# An antibody Fv against a SnoaL-like protein

The target was a SnoaL-like domain-containing protein. Its site combined a largely hydrophobic stretch of β-strands, a helix bearing both positive and negative charges, a loop with a tryptophan beside a glutamate, and the C-terminal tail.

Target sequence: MANQFEEVIAKAYTAFNERKIDNALSTMQPDVQWSKAWEGGYISGHDEIKKYWTRQWTEINPKVDPVGFNQRENGSLEVKVHQNVKDLQNNILFDGFVKHVYTFQNGLIKTMDIELVENN

Starting Fv: VH: QITLKESGPTLVKPTQTLTLTCSFSGFSAESEFNAVGWIRQPPGKALEWLALIEGDDDKSHTTSLKTRLTISKDTSKNQVVLTMTNMDPVDTATYYCARVLIFDQVMLMWLDIWGQGTTVTVSS VL: ELVLTQPPSVSAAPGQKVTISCSGSSSKLRELGVSWYQQLPGTAPKLLIYDNRLRASGIPDRFSGSKSGTSATLGITGLQTGDEADYYCGTYEPKLKIWVFGGGTELTVL

Predicted starting complex, target first:
Amino acid sequence: MANQFEEVIAKAYTAFNERKIDNALSTMQPDVQWSKAWEGGYISGHDEIKKYWTRQWTEINPKVDPVGFNQRENGSLEVKVHQNVKDLQNNILFDGFVKHVYTFQNGLIKTMDIELVENN
Amino acid sequence: QITLKESGPTLVKPTQTLTLTCSFSGFSAESEFNAVGWIRQPPGKALEWLALIEGDDDKSHTTSLKTRLTISKDTSKNQVVLTMTNMDPVDTATYYCARVLIFDQVMLMWLDIWGQGTTVTVSS
Amino acid sequence: ELVLTQPPSVSAAPGQKVTISCSGSSSKLRELGVSWYQQLPGTAPKLLIYDNRLRASGIPDRFSGSKSGTSATLGITGLQTGDEADYYCGTYEPKLKIWVFGGGTELTVL
């Protein structure tokens, strides 16, 4: 039985994969903090996330599928994600796993952080 | 077609500053997925990473040389410039620039296209 | 700091298979993508393999990559004299924000 937060996350990933940005943003707080893994820091808010994803899709075609959930003791939700990233010529750039770690406020996504997992 | 080419002096005296230019074509240096990196290879030795500049002007430098290295770009000219101060004979090497593909969300990068390299000799 | 260790040299006859190992000094390599580069004599390096196992554009399938635990492997089958080169593994170390190369392996085809 999926809990409330798993349903919110599943909706967000489905909307992302369908390129329905407003549906994905509806799962997030207005002041959501979205990690920029290599650079450190966060992209803040719906407008900046929309710009970030829209720009990304002009160069790559990512598909992000949640494959496992684990609730941490501090209340954050850990999601194992299968990411398949292709360029616009359909060449595979990445096909593997990462971990997304979510926190929630008032039933909506407040923060997302990226963590590495083992990939072979 | 992506190409990169290094240019600069082939002979530098000890203590002088080396300035190398990477001229490239076939990709946008403003794209967040493209970066330009510098690598060197002393004669008969292994590849050594030097520095990176990303599409949003984020920069990084190898730890051992970070006080001697400066990296910058001019996107209007499709050029990246590496400056290395206080040159020493041990810095004699072939210097390469390369296109680096970056995918932040998976913390992955690799060097898919390399320039031909330029050999710099540091000698009095 | 992550160190990548390669054998200094390997050799095999034409038509045979050779493998080149790349051992990481840290368990962090389990999470990192390994790439492989070929450097023919007197030339710039060329990307062969990225993200452990994916071949770069134009690389024949007799070149293969794999990673298990803290060890990555480049395999070359149907060895040709034109494969005589130095081979480097590499990965990005995100904590230090630097790229790391192995020491290189000289392949001789005899």

Numbering is sequential along each chain, with binder residues marked VH or VL and target residues left without a prefix. Every structure and every effect on binding described here came from computation, and none was measured.

At the start, CDR-H3 lay across the strands and reached W38, CDR-H1 met the helix, and VL held the tail and the segment from I92 to D95. Each step was made on the current lead, meaning the best design so far, and compared with it.

## The helix, the strands and the W38 loop

Step 1, VH S31H, left computed binding about the same, and the starting design stayed. Histidine kept the serine's hydrogen bond to E59 and also rested against that residue, but contacts with I114 and F94 were lost elsewhere.

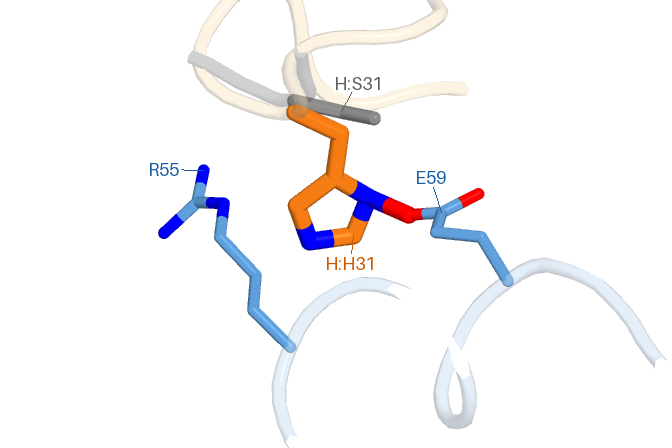
VH S31H beside R55 and E59, with the old side chain in gray, the new one in orange and target residues in blue. Throughout, dashed lines are the polar contacts of just the one model drawn; the discussion ignores those that don't recur across predictions.

Step 2, VH F103W, made little difference to computed binding and was not kept. The phenylalanine had touched I60, V85 and L93. Tryptophan gave up L93, reached F94 and hydrogen-bonded to Q83, so the larger ring rearranged the contacts without evident benefit.

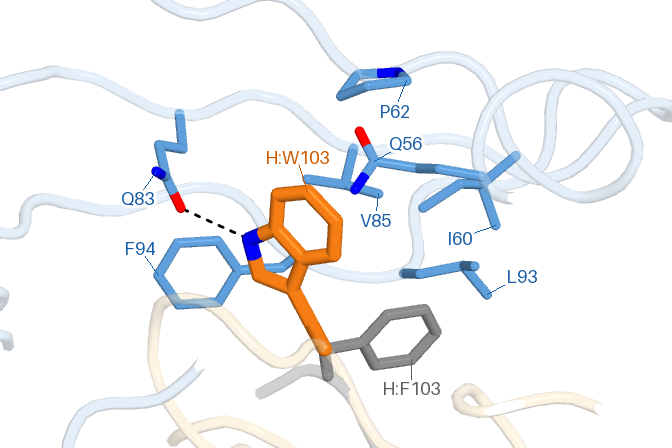
VH F103W with I60, Q83, V85, L93 and F94.

With VH D104P in step 3, computed binding went up, and this variant became the current lead. The aspartate had hydrogen-bonded to W38 but held its negative charge close to E39. Proline gave up that bond and settled against A37, while VH E32 gained a hydrogen bond to Q56. Relief of charge repulsion is a likely explanation, though proline may also have stiffened CDR-H3.

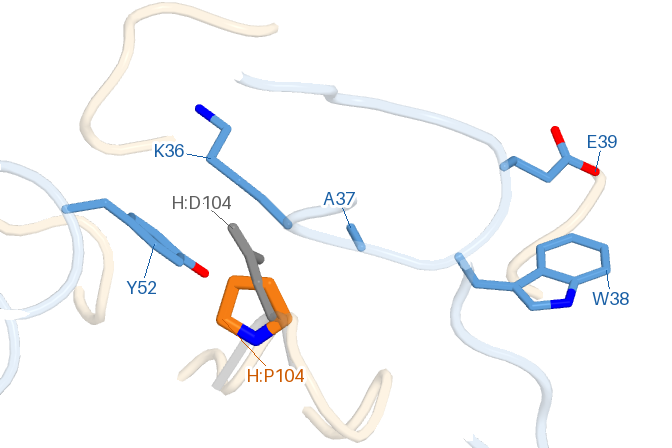
VH D104P with K36, A37, W38, E39 and Y52.

## The tail and the strand surface

Step 4 introduced VL E31L, and computed binding went down. The glutamate had lain along L116 and V117, and leucine kept both contacts and added E118. However, the backbone hydrogen bond from VL R30 to N119 disappeared, as did the bond from VH E32 to Q56. Hydrophobic neighbours apparently did not make this a good place for leucine.

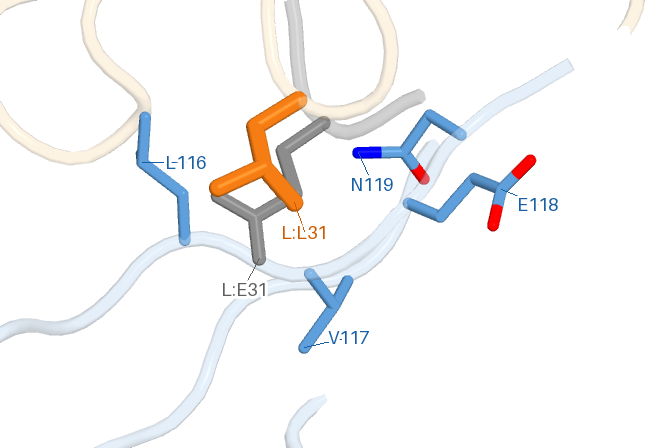
VL E31L with L116, V117, E118 and N119.

VL D51L, in step 5, sent computed binding sharply down. The aspartate in CDR-L2 had only grazed F94 and D95, and the mutant could not be placed reliably on the target. Such light contacts do not explain so large a loss.

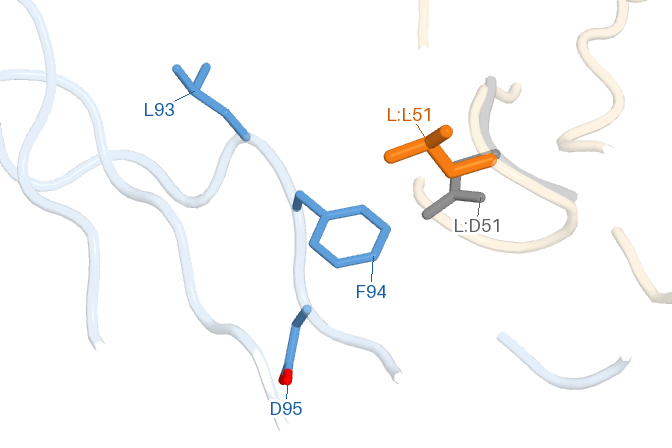
VL D51L with L93, F94 and D95.

In step 6, VH Q105F brought computed binding far down. Glutamine's hydrogen bond to Y52 gave way to ring contacts with Q56, I60, Q83 and V85. Meanwhile VH P104 left A37, and the acidic VH E54 and VH D56 came close to E39. The bulky ring probably found room at the expense of the surrounding fit.

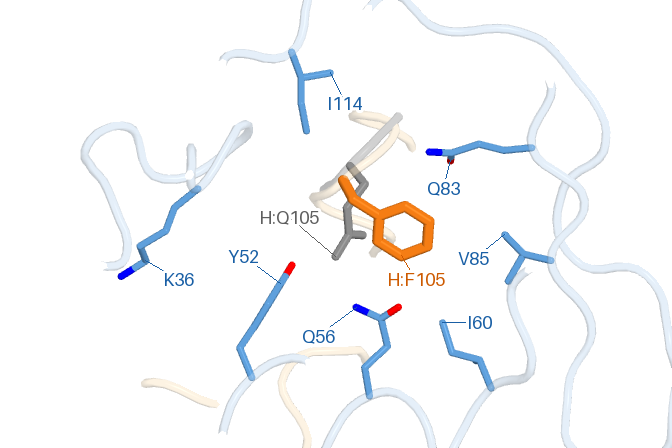
VH Q105F with Y52, Q56, I60, Q83 and V85.

## The flanks: CDR-H1 and the VL loops

Step 7 was VH F33L, which lowered computed binding. The phenylalanine had spanned Q56, E59 and I60 at the end of the helix, whereas leucine reached only I60. The smaller side chain seemingly covered too little of this surface.

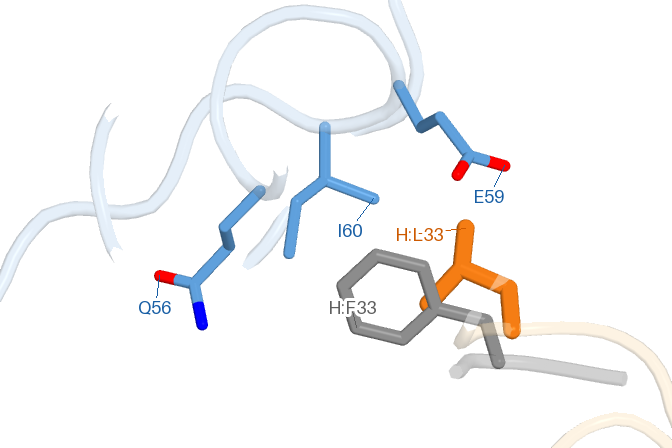
VH F33L with Q56, E59 and I60.

Step 8 paired VL E31D with VL K95S, and computed binding went down steeply. VL E31 had rested on L116 and V117, while VL K95 had just brushed W38 and E39. No dependable model of the new complex emerged, and the effect of shortening the acid could not be separated from that of removing the lysine.

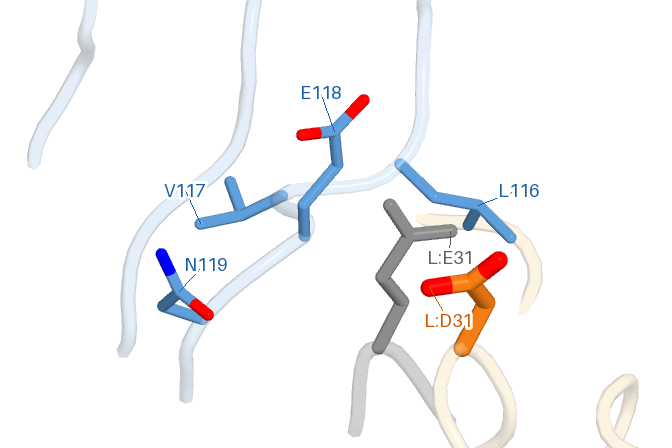
VL E31D with the tail from L116 to N119.

When VH F33W and VL R53K were combined in step 9, computed binding went down. Tryptophan kept Q56 and I60 and reached Y52 and R55, but lost E59. Lysine retained the arginine's faint contact with N120 and lost the one with D95. Either mutation could have been responsible.

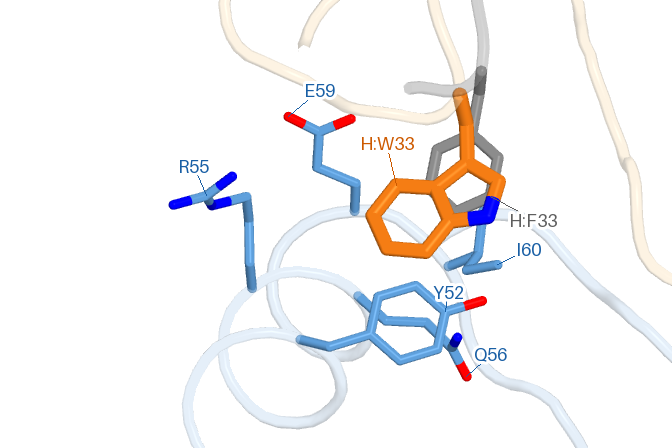
VH F33W with Y52, R55, Q56, E59 and I60.

VL E31L and VL R53K together, in step 10, also took computed binding down. Leucine again added E118 to its contacts, lysine only skimmed N120, and VL N52 no longer lay against N120. Since VL E31L had been unfavorable alone, the lysine evidently did not rescue it, though its own effect remained unknown.

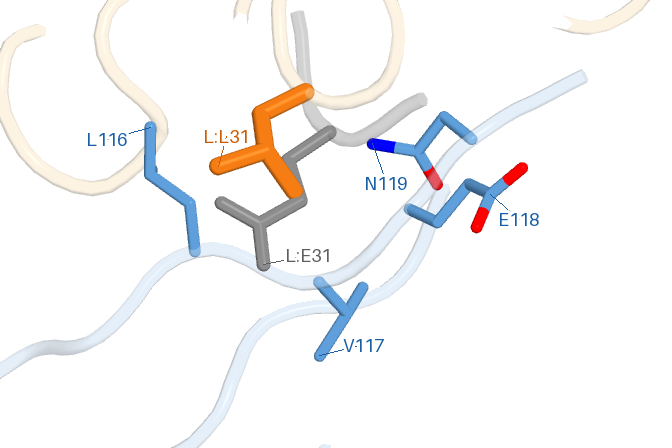
VL E31L alongside L116, V117, E118 and N119.

After VL L54S in step 11, computed binding was down. The leucine had made glancing contact with L93 and F94, and serine had no lasting contact with the target. Nearby, VL Y50 moved its hydrogen bond from the backbone of L93 to that of I92. The leucine may have helped shelter the edge of this hydrophobic patch.

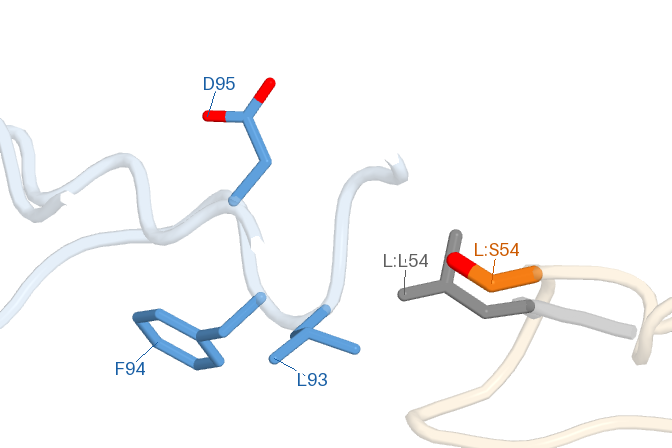
VL L54S with L93, F94 and D95.

Step 12 combined VL Y50R with VL D51L, and computed binding dropped a long way. Where the framework tyrosine had bonded to the backbone of L93, arginine bonded to those of both I92 and L93, and the leucine met F94. Across the interface, however, CDR-H1 lost hydrogen bonds to Q56 and E59 and its contact with I60. VL D51L had already been very costly alone, so the arginine was not necessarily at fault.

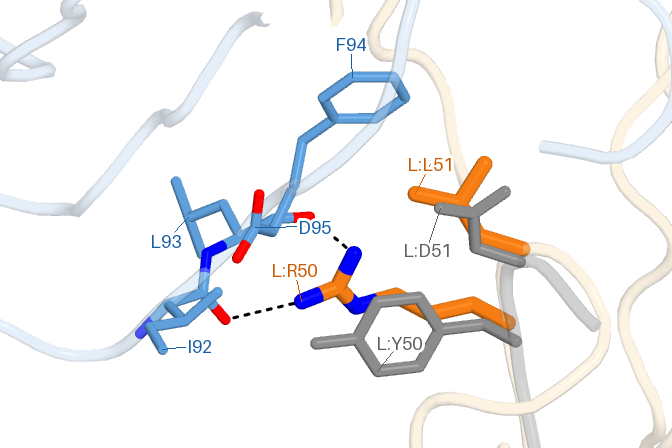
VL Y50R and VL D51L with I92, L93, F94 and D95.

With VH E32D in step 13, computed binding held roughly steady, and the step 3 design remained the current lead. The shorter acid preserved the salt bridge to R55. It traded the contacts with Q56 for a backbone hydrogen bond to E59, whose negative charge it also approached. Either acid seemed adequate to pair with R55.

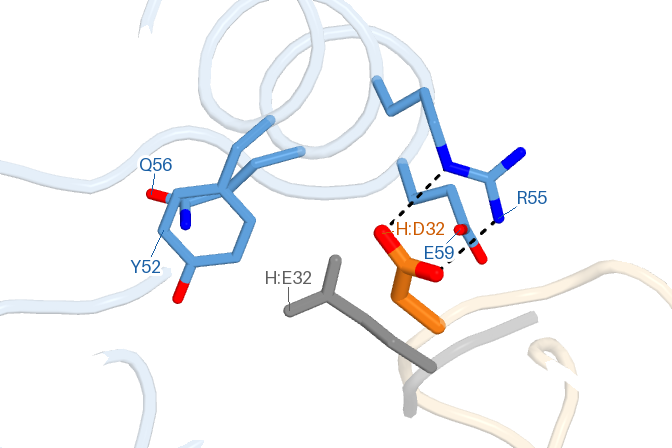
VH E32D with Y52, R55, Q56 and E59.

Step 14, VL R30N, drove computed binding far down. The arginine had lain against E118, formed a salt bridge with it and made a backbone-to-backbone hydrogen bond to N119. The mutant had no trustworthy placement to inspect, but asparagine lacks both the charge and the reach for that salt bridge, a plausible reason for the loss.

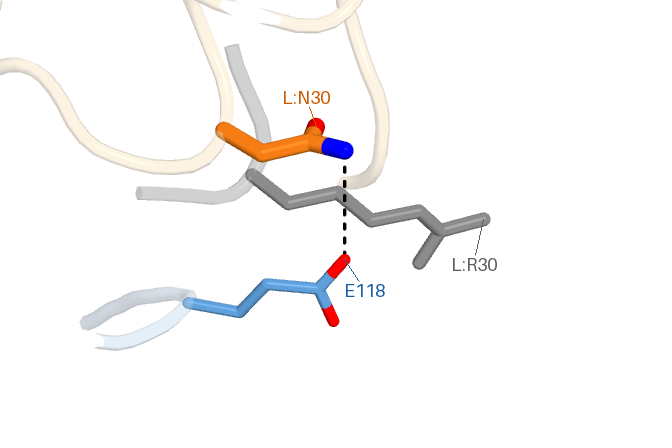
VL R30N with E118.

## CDR-H3 and CDR-L3 at the centre of the site

Step 15 brought in VH L101M and VL Y92V, and computed binding went up, so both joined the current lead. Neither old side chain had been in steady contact with the target in the previous lead. Methionine now lightly touched L93, valine sat against W38, and the backbone of VL P94 gained a hydrogen bond to W38. The smaller valine may have let CDR-L3 close on the tryptophan, but neither mutation was tested alone.

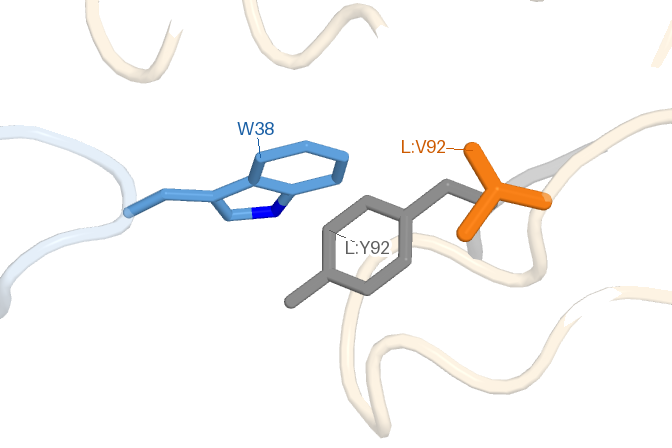
VL Y92V with W38.

VH F103L, in step 16, raised computed binding and was carried forward. In the current lead, the phenylalanine had contacted L93 and F94, and leucine kept both and added V85. VH V106 also reached Q83, VH M107 reached I114, and VL R53 bonded to the backbone of D95, although VH Q105 let go of Y52 and I114. Given that tryptophan had brought no gain earlier, a compact aliphatic side chain probably let the loop seat better than either ring did.

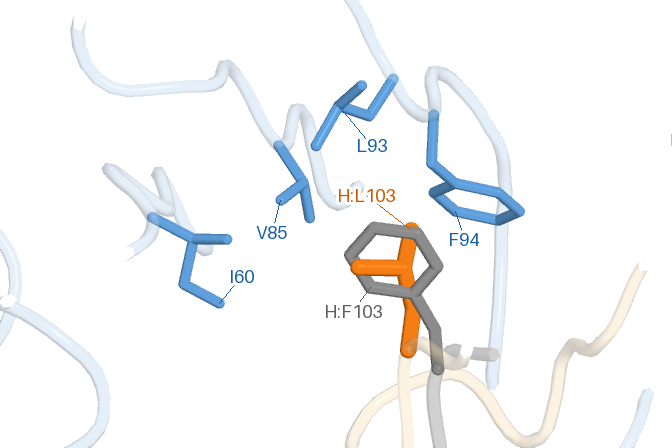
VH F103L with I60, V85, L93 and F94.

## The whole interface

The best design was the one from step 16, carrying VH L101M, VH F103L, VH D104P and VL Y92V. Its computed binding was far above that of the start, and its interface was predicted with confidence.

Final Fv: VH: QITLKESGPTLVKPTQTLTLTCSFSGFSAESEFNAVGWIRQPPGKALEWLALIEGDDDKSHTTSLKTRLTISKDTSKNQVVLTMTNMDPVDTATYYCARVMILPQVMLMWLDIWGQGTTVTVSS VL: ELVLTQPPSVSAAPGQKVTISCSGSSSKLRELGVSWYQQLPGTAPKLLIYDNRLRASGIPDRFSGSKSGTSATLGITGLQTGDEADYYCGTVEPKLKIWVFGGGTELTVL

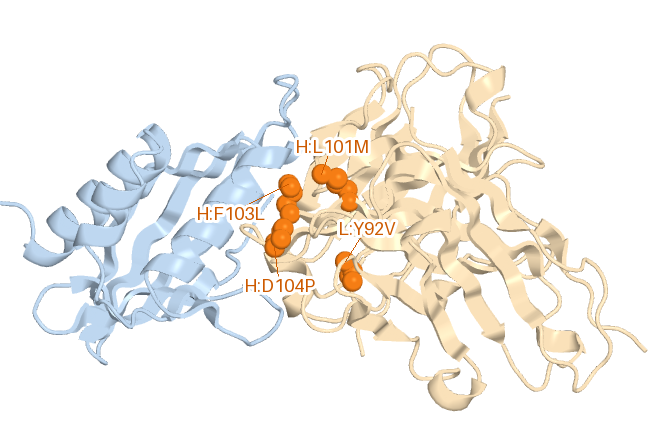
The final complex, with the target in pale blue, the binder in pale orange and side chains that differ from the start as orange spheres.

For this target, the predictions favored a hydrophobic CDR-H3 at the centre. VH L103, VH V106 and VH L108 covered the strand patch of V85, L93, F94 and V98, while VH I102, VH M107, VH M109 and VL P94 gathered around W38. At VH 104, close to E39, proline was preferred to aspartate.

On the helix, they favored phenylalanine at VH 33, with an acid at VH 32 facing R55 and a hydrogen-bond donor at VH 31 facing E59. On the other flank, they favored arginine at VL 30 opposite E118, along with glutamate at VL 31, aspartate at VL 51 and leucine at VL 54.

The predictions argued against phenylalanine at VH 105, leucine at VL 31 or VL 51, and shorter side chains at VH 33, VL 30 or VL 54. Extra contacts at a mutated residue were a poor guide on their own, and the favored designs fitted the hydrophobic centre while keeping hold of both the helix and the tail.